# Reading a Basic Surface: A Nanobody Against a Helix-Turn-Helix Protein

## The target and its site

What is the target? It is a helix-turn-helix protein from Acidaminococcaceae, and the sequence shown may be one domain of it. Helix-turn-helix domains are best known for binding DNA.

Target sequence: MDILEKECRRIGLNIMFRRKELQMTQETLASLSGVSRSRISDIERGREVFKISSLMLIAEALQIDYRELLK

The binder is a nanobody, a single antibody domain that meets its target mainly through three loops: CDR1, CDR2 and CDR3. Residues are numbered straight along each chain as shown.

Starting nanobody: QVQLQESGGGLVQAGGSLRLSCAVSGSFDIIVDTDWYRQAPGKQRELVASLSDDGNTDYADSVKGRFTITRDNAKNTVYLQMNSLKPEDTAVYYCHAYIYDASASDPTADYWGQGTQVTVSS

Predicted starting complex, target first:
């Protein structure tokens, strides 16, 4: 597994765990972020190399600094 | 170590129904999603249905309205209810799971079942 795939999986898990911490569904995160539900699912699974802009929208919806999702 | 075991395949006449099961066993923390794929002879494997851990589903256009993916959390078992079956649905059906386990050195992994044959006769 290459470094890009590994990092996307790690960041995707951080998104999923934060969303679950807030007791938020993928549909609610999609609605709040403007990122489609299917794309949210792909990002959480590490199946998509996402744009930084998508990450920032998701972080705003999750009420967290996007840099925290990168840790 | 996670194992996926499919069951429920077989021979059915066109218009009939089958229910596939995929039991997930072993050591893990979270089943992040589960999917059903199928592969007909000489064709590429295709996604049929997907189920996320929060209950969201996605279906291939060719099966929408006829197939339903569900999960029994108590049994860690995923089902594919296949109704109004057509000869075109004939394929080997594979269960897939994307699993998180914090105790593993690589905490995420993909697991596949061995496949179950579905044959729809006209």
């Amino acid at each position: 597994m290459d470094i890009l795939e590994k990092e996307c999986r790690r960041i995707g898990l951080n998104i999923m765990f934060r969303r679950k911490e807030l007791q938020m569904t993928q549909e609610t995160l999609a609605s709040l972020s403007g990122v489609s539900r299917s794309r949210i699912s792909d990002i959480e699974r590490g199946r998509e190399v996402f744009k930084i802009s998508s990450l920032m929208l998701i972080a705003e919806a999750l009420q967290i600094d996007y840099r925290e999702l990168l840790k | 170590q996670v194992q996926l075991q499919e069951s429920g395949g077989g021979l059915v006449q066109a218009g009939g129904s089958l229910r596939l099961s995929c039991a997930v066993s072993g050591s893990f923390d979270i089943i992040v999603d589960t999917d059903w794929y199928r592969q007909a002879p000489g064709k590429q494997r295709e996604l049929v249905a997907s189920l996320s851990d929060d209950g969201n589903t996605d279906y291939a256009d060719s099966v929408k309205g006829r197939f339903t993916i569900t999960r029994d959390n108590a049994k860690n078992t995923v089902y594919l209810q296949m109704n109004s079956l057509k000869p075109e649905d004939t394929a080997v059906y594979y269960c897939h799971a994307y699993i998180y386990d914090a105790s593993a050195s690589d905490p995420t992994a993909d697991y596949w079942g061995q496949g179950t044959q579905v044959t729809v006769s006209s």

All structures here are computed, and whether a mutation helps or hurts binding is likewise a computational prediction that no experiment has checked.

What does the site look like? It lies mostly on the target's helices and is rich in positive charge: Lys6, Arg9, Arg19, Lys20, Arg37, Arg45 and Arg47. Among these sits a greasy patch of Leu13, Met16 and Phe17. Gln26 and Ser41 add polar groups, and Asp42 is a lone acid.

How does the starting nanobody meet it? In the model, acids take much of the basic surface. Binder Asp33 in CDR1 pairs with target Arg45. In CDR2, Asp53 pairs with Lys20, Asp54 with Arg19, and Asp58 with Arg37. In CDR3, Asp110 pairs with Arg9. Binder Ile30 and Tyr100 cover Phe17, while Tyr98 lies against Arg9 and Arg45.

## The acids of CDR2 and CDR1

Q: Take the starting nanobody as the best design so far. What happens with glutamate in place of Asp58, at the end of CDR2, and glycine in place of Ser103, in CDR3?

A: The variant is predicted to bind more tightly, and it becomes the best design so far. Asp58 formed a salt bridge with target Arg37. Glu58 instead pairs with Arg45, although it also sits near Asp42, which has the same charge. Neither Ser103 nor Gly103 holds a steady contact with the target, and binder Thr108 loses its packing on Leu13. Glutamate's extra length may help it reach Arg45, but the two mutations came together, so the gain cannot be assigned to either.

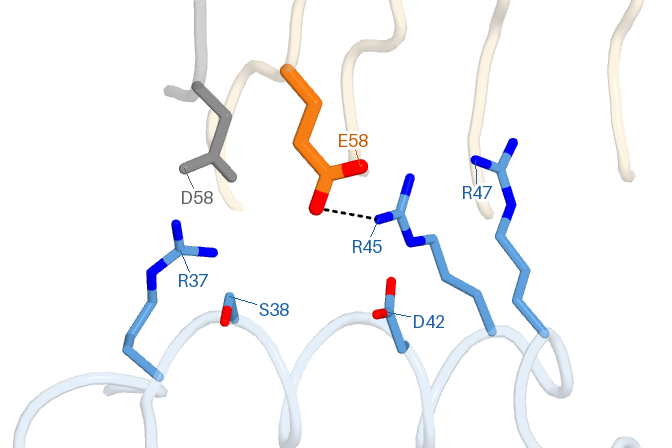
Glutamate in place of binder Asp58, with the old side chain in gray, the new one in orange, and target residues Arg37, Ser38, Asp42, Arg45 and Arg47 in blue. The close-ups each come from a single predicted structure, whose polar contacts are dashed; the text follows the consensus of the predictions, so the two can differ.

Q: Now two more acids are lengthened: glutamate in place of Asp33 in CDR1, and glutamate in place of Asp54 in CDR2. Does the extra length matter?

A: Predicted binding is stronger again, and both mutations are carried forward. Glu33 keeps what Asp33 had, packing on target Arg45 and salt bridges with Arg45 and Arg47. Glu54 keeps the salt bridges with Arg19 and Lys20 and the packing on Gln26. It also packs on Arg19, and the earlier closeness to the target's acidic Glu44 is no longer seen. Binder Asn56 gains a hydrogen bond to Arg37. A longer acid may suit this basic surface, though this variant does not show which mutation matters more.

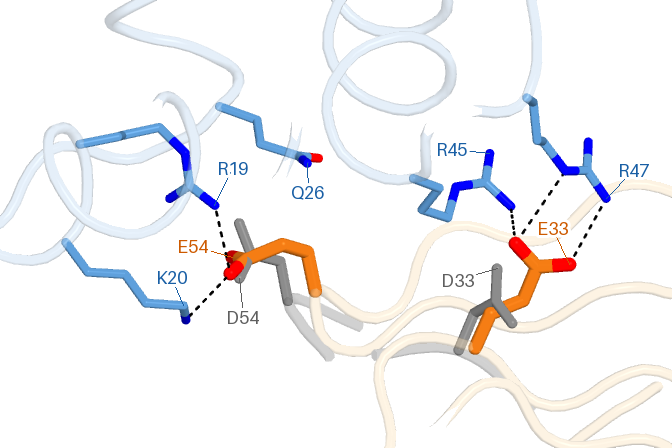
Glutamate in place of binder Asp54 and Asp33, shown with target residues Arg19, Lys20, Gln26, Arg45 and Arg47.

## The CDR3 tyrosines and the CDR2 turn

Q: CDR3 brings two tyrosines to the target. What follows from phenylalanine in place of Tyr98 and arginine in place of Tyr100?

A: The predicted effect is strongly negative, so the best design so far stays as it was. Tyr98 packed on target Arg9 and Arg45, and Tyr100 on Leu13 and Phe17. The variant has no reliable modelled placement, so its new contacts cannot be read. Arginine is a poor match for a greasy patch ringed by positive charge, which may explain part of the loss, but the pair does not separate the two positions.

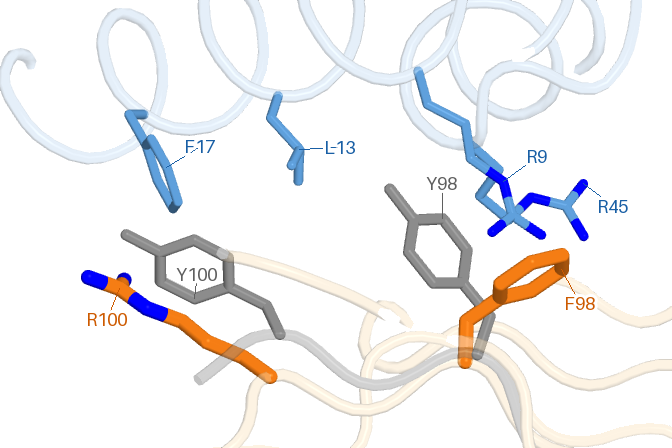
Phenylalanine in place of binder Tyr98 and arginine in place of Tyr100, laid onto the earlier design's pose, with target residues Arg9, Leu13, Phe17 and Arg45.

Q: What if an acid is removed, with serine in place of Asp53 in CDR2?

A: This mutation is predicted to be advantageous, and the variant becomes the best design so far. Asp53 had a salt bridge with target Lys20. Ser53 gives that up and makes only slight contact with Met16. Elsewhere, binder Asp106 in CDR3 gains a salt bridge with Lys6. Since Glu54 also pairs with Lys20, the charge at position 53 may have been dispensable, though the contacts alone do not prove it.

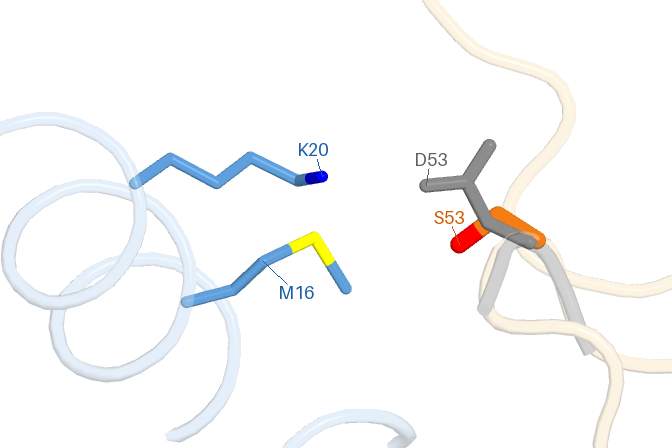
Serine in place of binder Asp53, shown with target residues Met16 and Lys20.

## The far side of CDR2 and the body of CDR3

Q: How does the interface respond to tyrosine in place of Glu58 in CDR2, together with glutamate in place of Asp110 in CDR3?

A: Predicted binding is much weaker, and neither mutation is kept. Glu58 held salt bridges with target Arg45 and Arg47 while sitting near Asp42, and Asp110 held one with Arg9. The model gives no trustworthy position for the replacements. Tyrosine has no negative charge to offer the two arginines, a plausible cause, but the change at 110 may share the blame.

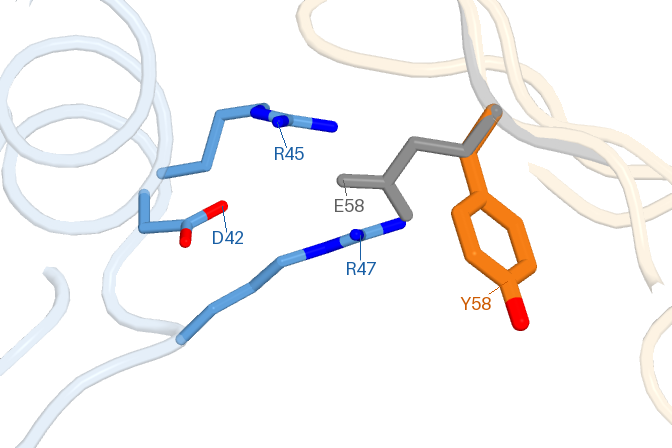
Tyrosine in place of binder Glu58, laid onto the earlier design's pose, with target residues Asp42, Arg45 and Arg47.

Q: The same glutamate in place of Asp110 can be joined to a different partner, tyrosine in place of Asn56 in CDR2. What then?

A: The pair is predicted to be severely damaging, and the best design so far does not change. Asn56 hydrogen-bonded to target Gln26, Arg37 and Ser41, while Asp110 paired with Arg9. Again the modelled pose is too uncertain to show what replaces them. Tyrosine is far bulkier than asparagine and may not fit among those polar partners, but the two positions remain entangled.

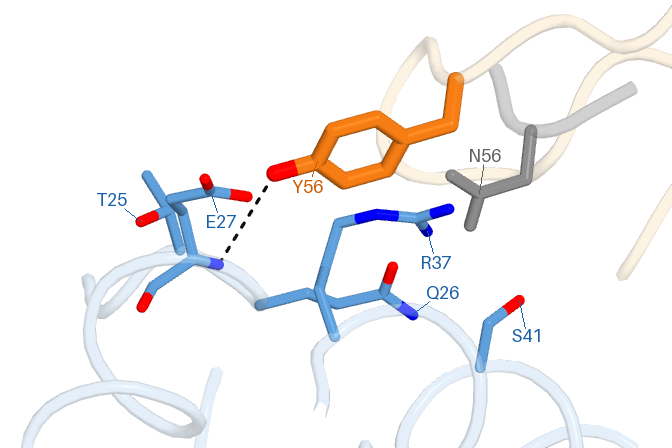
Tyrosine in place of binder Asn56, shown with target residues Thr25, Gln26, Glu27, Arg37 and Ser41.

Q: What does a small change in CDR3 do, serine in place of Ala104?

A: It is predicted to be tolerated, with binding essentially unchanged, and it is not carried forward. Neither Ala104 nor Ser104 makes a steady contact with the target. The backbone of nearby binder Thr108 gains a hydrogen bond to Arg9, with no clear benefit. A small side chain facing no target residue plausibly has little influence.

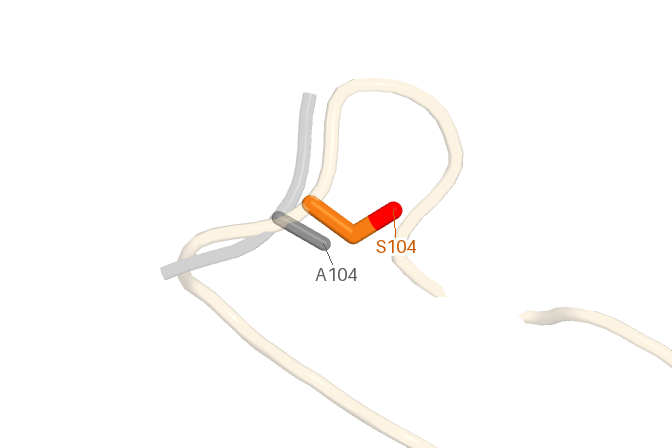
Serine in place of binder Ala104, with no target residue close enough to be drawn.

## CDR3 at Arg9 and Lys6, with CDR1 alongside

Q: Tyr98 sits beside two target arginines. Would an acid serve there, with glutamate in place of Tyr98 as the only mutation?

A: The variant is predicted to bind far more weakly, and Tyr98 stays. The tyrosine packed on target Arg9 and Arg45, whereas Glu98 has no dependable modelled pose. Opposite charge alone apparently does not replace what tyrosine provides, perhaps because its broad aromatic surface is lost.

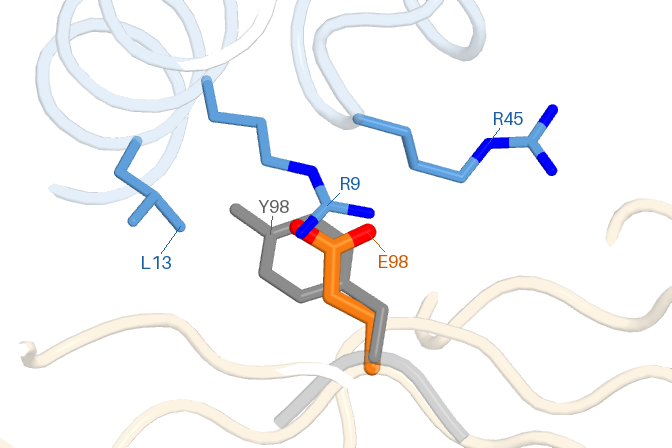
Glutamate in place of binder Tyr98, laid onto the earlier design's pose, with target residues Arg9, Leu13 and Arg45.

Q: And the reverse exchange, a greasy side chain for an acid: isoleucine in place of Asp110, near the end of CDR3?

A: The predicted effect is negative, and large; Asp110 is retained. It formed a salt bridge with target Arg9. Isoleucine carries no charge and cannot form one, which is a likely reason for the loss. The variant's own contacts are not resolved with confidence.

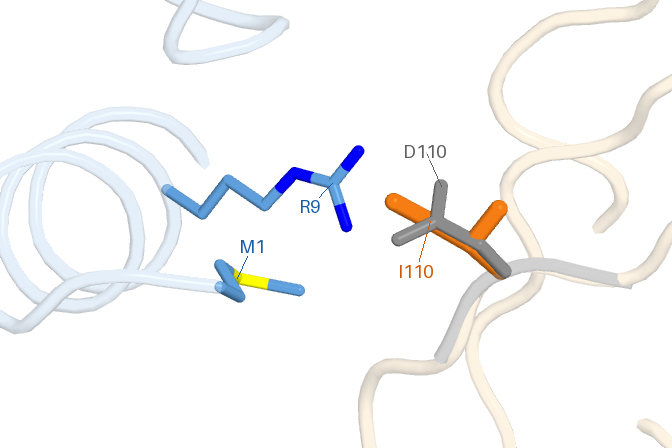
Isoleucine in place of binder Asp110, laid onto the earlier design's pose, with target residues Met1 and Arg9.

Q: What comes of asparagine in place of Val32 in CDR1, paired with phenylalanine in place of Asp106 in CDR3?

A: Predicted binding drops sharply, and the best design so far is unchanged. Val32 made only light contact with target Leu13, Met16 and Arg45, while Asp106 had a salt bridge with Lys6. The new arrangement cannot be modelled with assurance. Phenylalanine removes the charge that met Lys6, which may be the heavier loss, but the pair leaves this open.

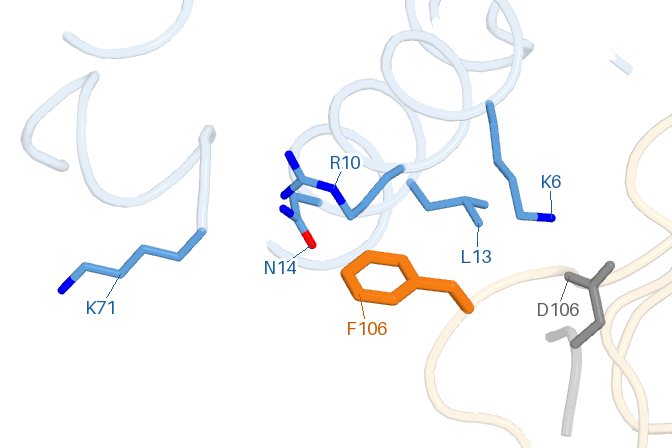
Phenylalanine in place of binder Asp106, laid onto the earlier design's pose, with target residues Lys6, Arg10, Leu13, Asn14 and Lys71.

## CDR2 and Tyr98 around the arginines

Q: Phenylalanine in place of Tyr98 returns, now with proline in place of Ser52 in CDR2. Does it fare differently in this company?

A: No, the variant is again predicted to be strongly damaging, and it is set aside. Here the pose is readable. Pro52 packs on target Arg45 as Ser52 did, and Phe98 still packs on Arg9 and Arg45. The losses lie nearby: binder Asn56 no longer hydrogen-bonds to Gln26 or Arg37, and Glu54 stops packing on Gln26 and sits close to the like-charged Glu44. Those lost polar contacts may account for the drop, but which mutation disturbs them is unclear.

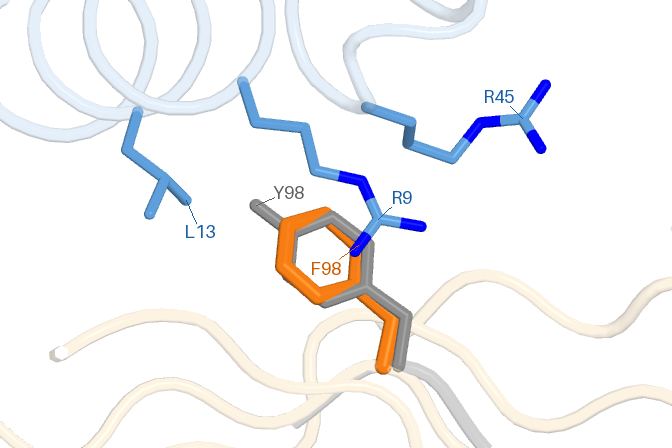
Phenylalanine in place of binder Tyr98, shown with target residues Arg9, Leu13 and Arg45.

Q: How much rests on the acid at position 54? Consider tyrosine in place of Glu54, alone.

A: A great deal, it seems: predicted binding is far weaker, and Glu54 remains. It held salt bridges with target Arg19 and Lys20 and packed on Gln26. Tyr54 has no confidently modelled position. A neutral side chain cannot supply the negative charge these two basic residues met, which probably matters here.

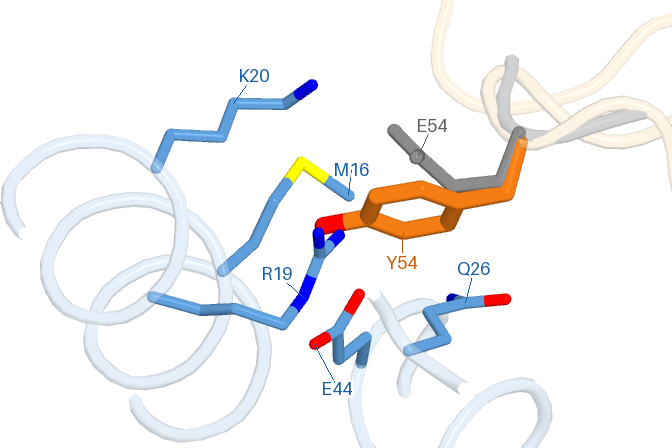
Tyrosine in place of binder Glu54, laid onto the earlier design's pose, with target residues Met16, Arg19, Lys20, Gln26 and Glu44.

Q: Could a polar, uncharged side chain do the work at 98, with glutamine in place of Tyr98?

A: The mutation is predicted to be highly damaging, so the tyrosine is kept. Its packing on target Arg9 and Arg45 has no visible substitute, because the model does not place Gln98 reliably. Glutamine is polar but not aromatic, consistent with a need for tyrosine's flat, wide ring.

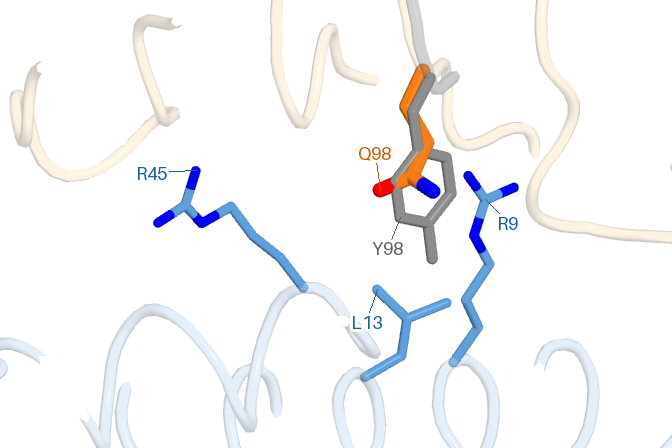
Glutamine in place of binder Tyr98, laid onto the earlier design's pose, with target residues Arg9, Leu13 and Arg45.

## Fine adjustments at the arginine cluster

Q: What if CDR1 goes back to the shorter acid, aspartate in place of Glu33, while CDR2 takes aspartate in place of Asn56?

A: The variant is predicted to bind more weakly, a plain loss but not a collapse, and it is not adopted. Asp33 keeps the packing on target Arg45 and the salt bridges with Arg45 and Arg47. Asp56 gains a salt bridge with Arg37 and keeps the hydrogen bond to Ser41, but loses the one to Gln26. Binder Val32 now packs on Arg45, and Asp35 pairs with Arg47. The missing Gln26 bond may contribute, yet the contacts as a whole do not explain the result.

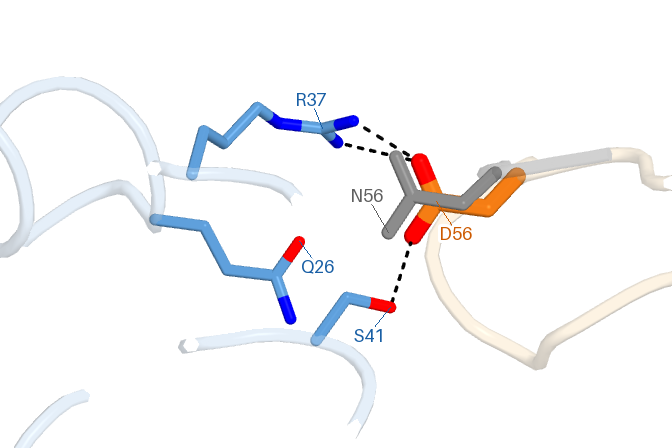
Aspartate in place of binder Asn56, shown with target residues Gln26, Arg37 and Ser41.

Q: Two side chains can be all but erased: glycine in place of Glu58 and glycine in place of Tyr98. What is left?

A: Very little, by prediction: binding is much weaker, and the best design so far holds. Glu58's salt bridges with target Arg45 and Arg47 have no possible counterpart in glycine, nor does Tyr98's packing on Arg9 and Arg45. No firm pose emerges for the variant. Losing both charge and aromatic surface is a reasonable explanation, without a way to divide it.

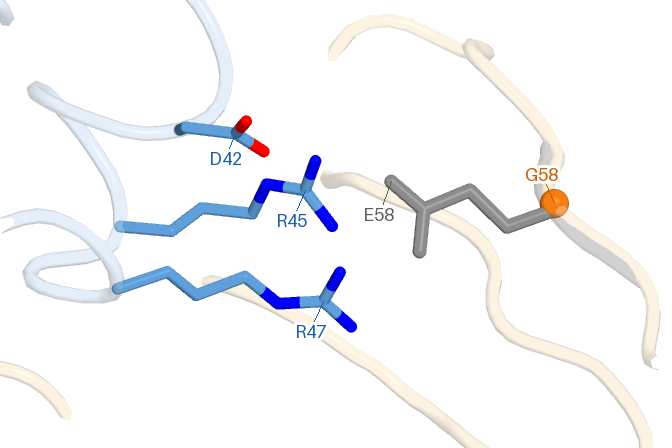
Glycine in place of binder Glu58, laid onto the earlier design's pose, with target residues Asp42, Arg45 and Arg47.

Q: Both CDR3 contacts with Arg9 can change at once, with serine in place of Tyr98 and glutamate in place of Asp110. How does that fare?

A: The predicted effect is strongly negative, and neither mutation is accepted. Tyr98 packed on target Arg9 and Arg45, and Asp110 paired with Arg9; the variant's replacement contacts cannot be trusted. Serine is small and lacks an aromatic ring, a likely part of the problem. Glu110 keeps the charge, so its share remains uncertain.

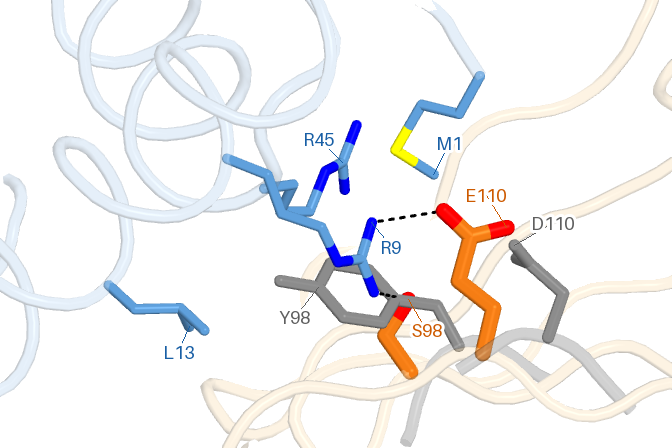
Serine in place of binder Tyr98 and glutamate in place of Asp110, shown with target residues Met1, Arg9, Leu13 and Arg45.

Q: What does aspartate in place of Glu33 do with no other mutation beside it?

A: On its own it is predicted to weaken binding, again plainly rather than drastically, and Glu33 stays. Asp33 retains the packing on target Arg45 and the salt bridges with Arg45 and Arg47. Binder Val32 even gains packing on Arg45, and Asp35 a salt bridge with Arg47. The listed contacts therefore do not explain the loss; the only sure difference is that aspartate is shorter with the same charge.

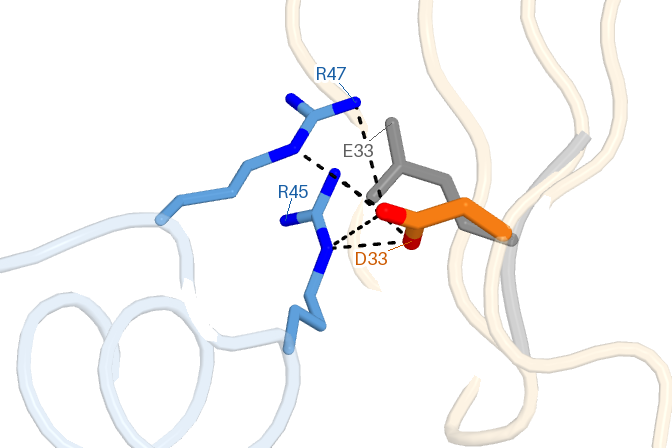
Aspartate in place of binder Glu33, shown with target residues Arg45 and Arg47.

## The end of CDR3

Q: Finally, what follows from proline in place of Ala109, next to Asp110?

A: Predicted binding is far weaker, and Ala109 is kept. Ala109 only grazed target Arg9, and Pro109 lightly touches Lys6 and Arg9. Binder Thr108 even gains hydrogen bonds, from its backbone to Lys6 and Arg9 and from its side chain to Lys6. The contacts do not account for so large a drop.

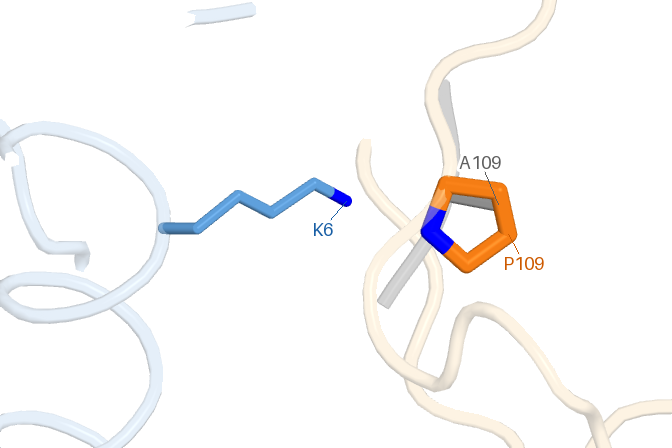
Proline in place of binder Ala109, shown with target residue Lys6.

## The overall best and what this target wants

The overall best is the design that took serine at position 53. It carries Glu33, Ser53, Glu54, Glu58 and Gly103, and it is predicted to bind far more tightly than the starting nanobody. Its modelled interface is only moderately confident.

Final nanobody: QVQLQESGGGLVQAGGSLRLSCAVSGSFDIIVETDWYRQAPGKQRELVASLSSEGNTEYADSVKGRFTITRDNAKNTVYLQMNSLKPEDTAVYYCHAYIYDAGASDPTADYWGQGTQVTVSS

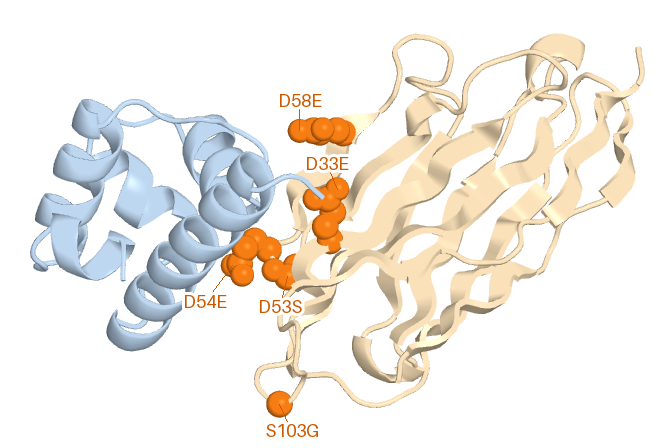
The whole final complex, with the target in pale blue, the binder in pale orange, and the side chains that differ from the start as orange spheres.

What do the predictions favor against this target? Above all, well-placed negative charge. At binder position 33, glutamate is favored over aspartate even when tested alone, facing target Arg45 and Arg47. Position 54 calls for an acid toward Arg19 and Lys20, since tyrosine alone is predicted to be very damaging; the preference for glutamate over aspartate there is less certain, because it arrived with another mutation. Glu58 faces Arg45 and Arg47, but every change at that position came with a partner. Asp110 meets Arg9, and losing its charge to isoleucine is heavily penalized; glutamate there appears only in failing pairs, so it is doubtful rather than excluded. Asp106 toward Lys6 looks useful on similar, paired evidence.

More acid is not always better. Serine is favored over aspartate at 53, despite a lost salt bridge.

The second need is aromatic. Tyr98, against Arg9 and Arg45, is the clearest case: glutamate and glutamine each fail alone, by prediction, while phenylalanine, serine and glycine fail only in company. Tyr100 suits the greasy patch of Leu13 and Phe17, though its one replacement, arginine, was also paired.

Asn56 makes a polar network with Gln26, Arg37 and Ser41. Keeping it is prudent, but no variant tests it alone. Position 104 tolerates a small change, while proline at 109 is best avoided.

In short, the predictions favor acids matched to particular basic residues, tyrosines kept in CDR3, and caution about neutral or greasy side chains where a charge pair already stands.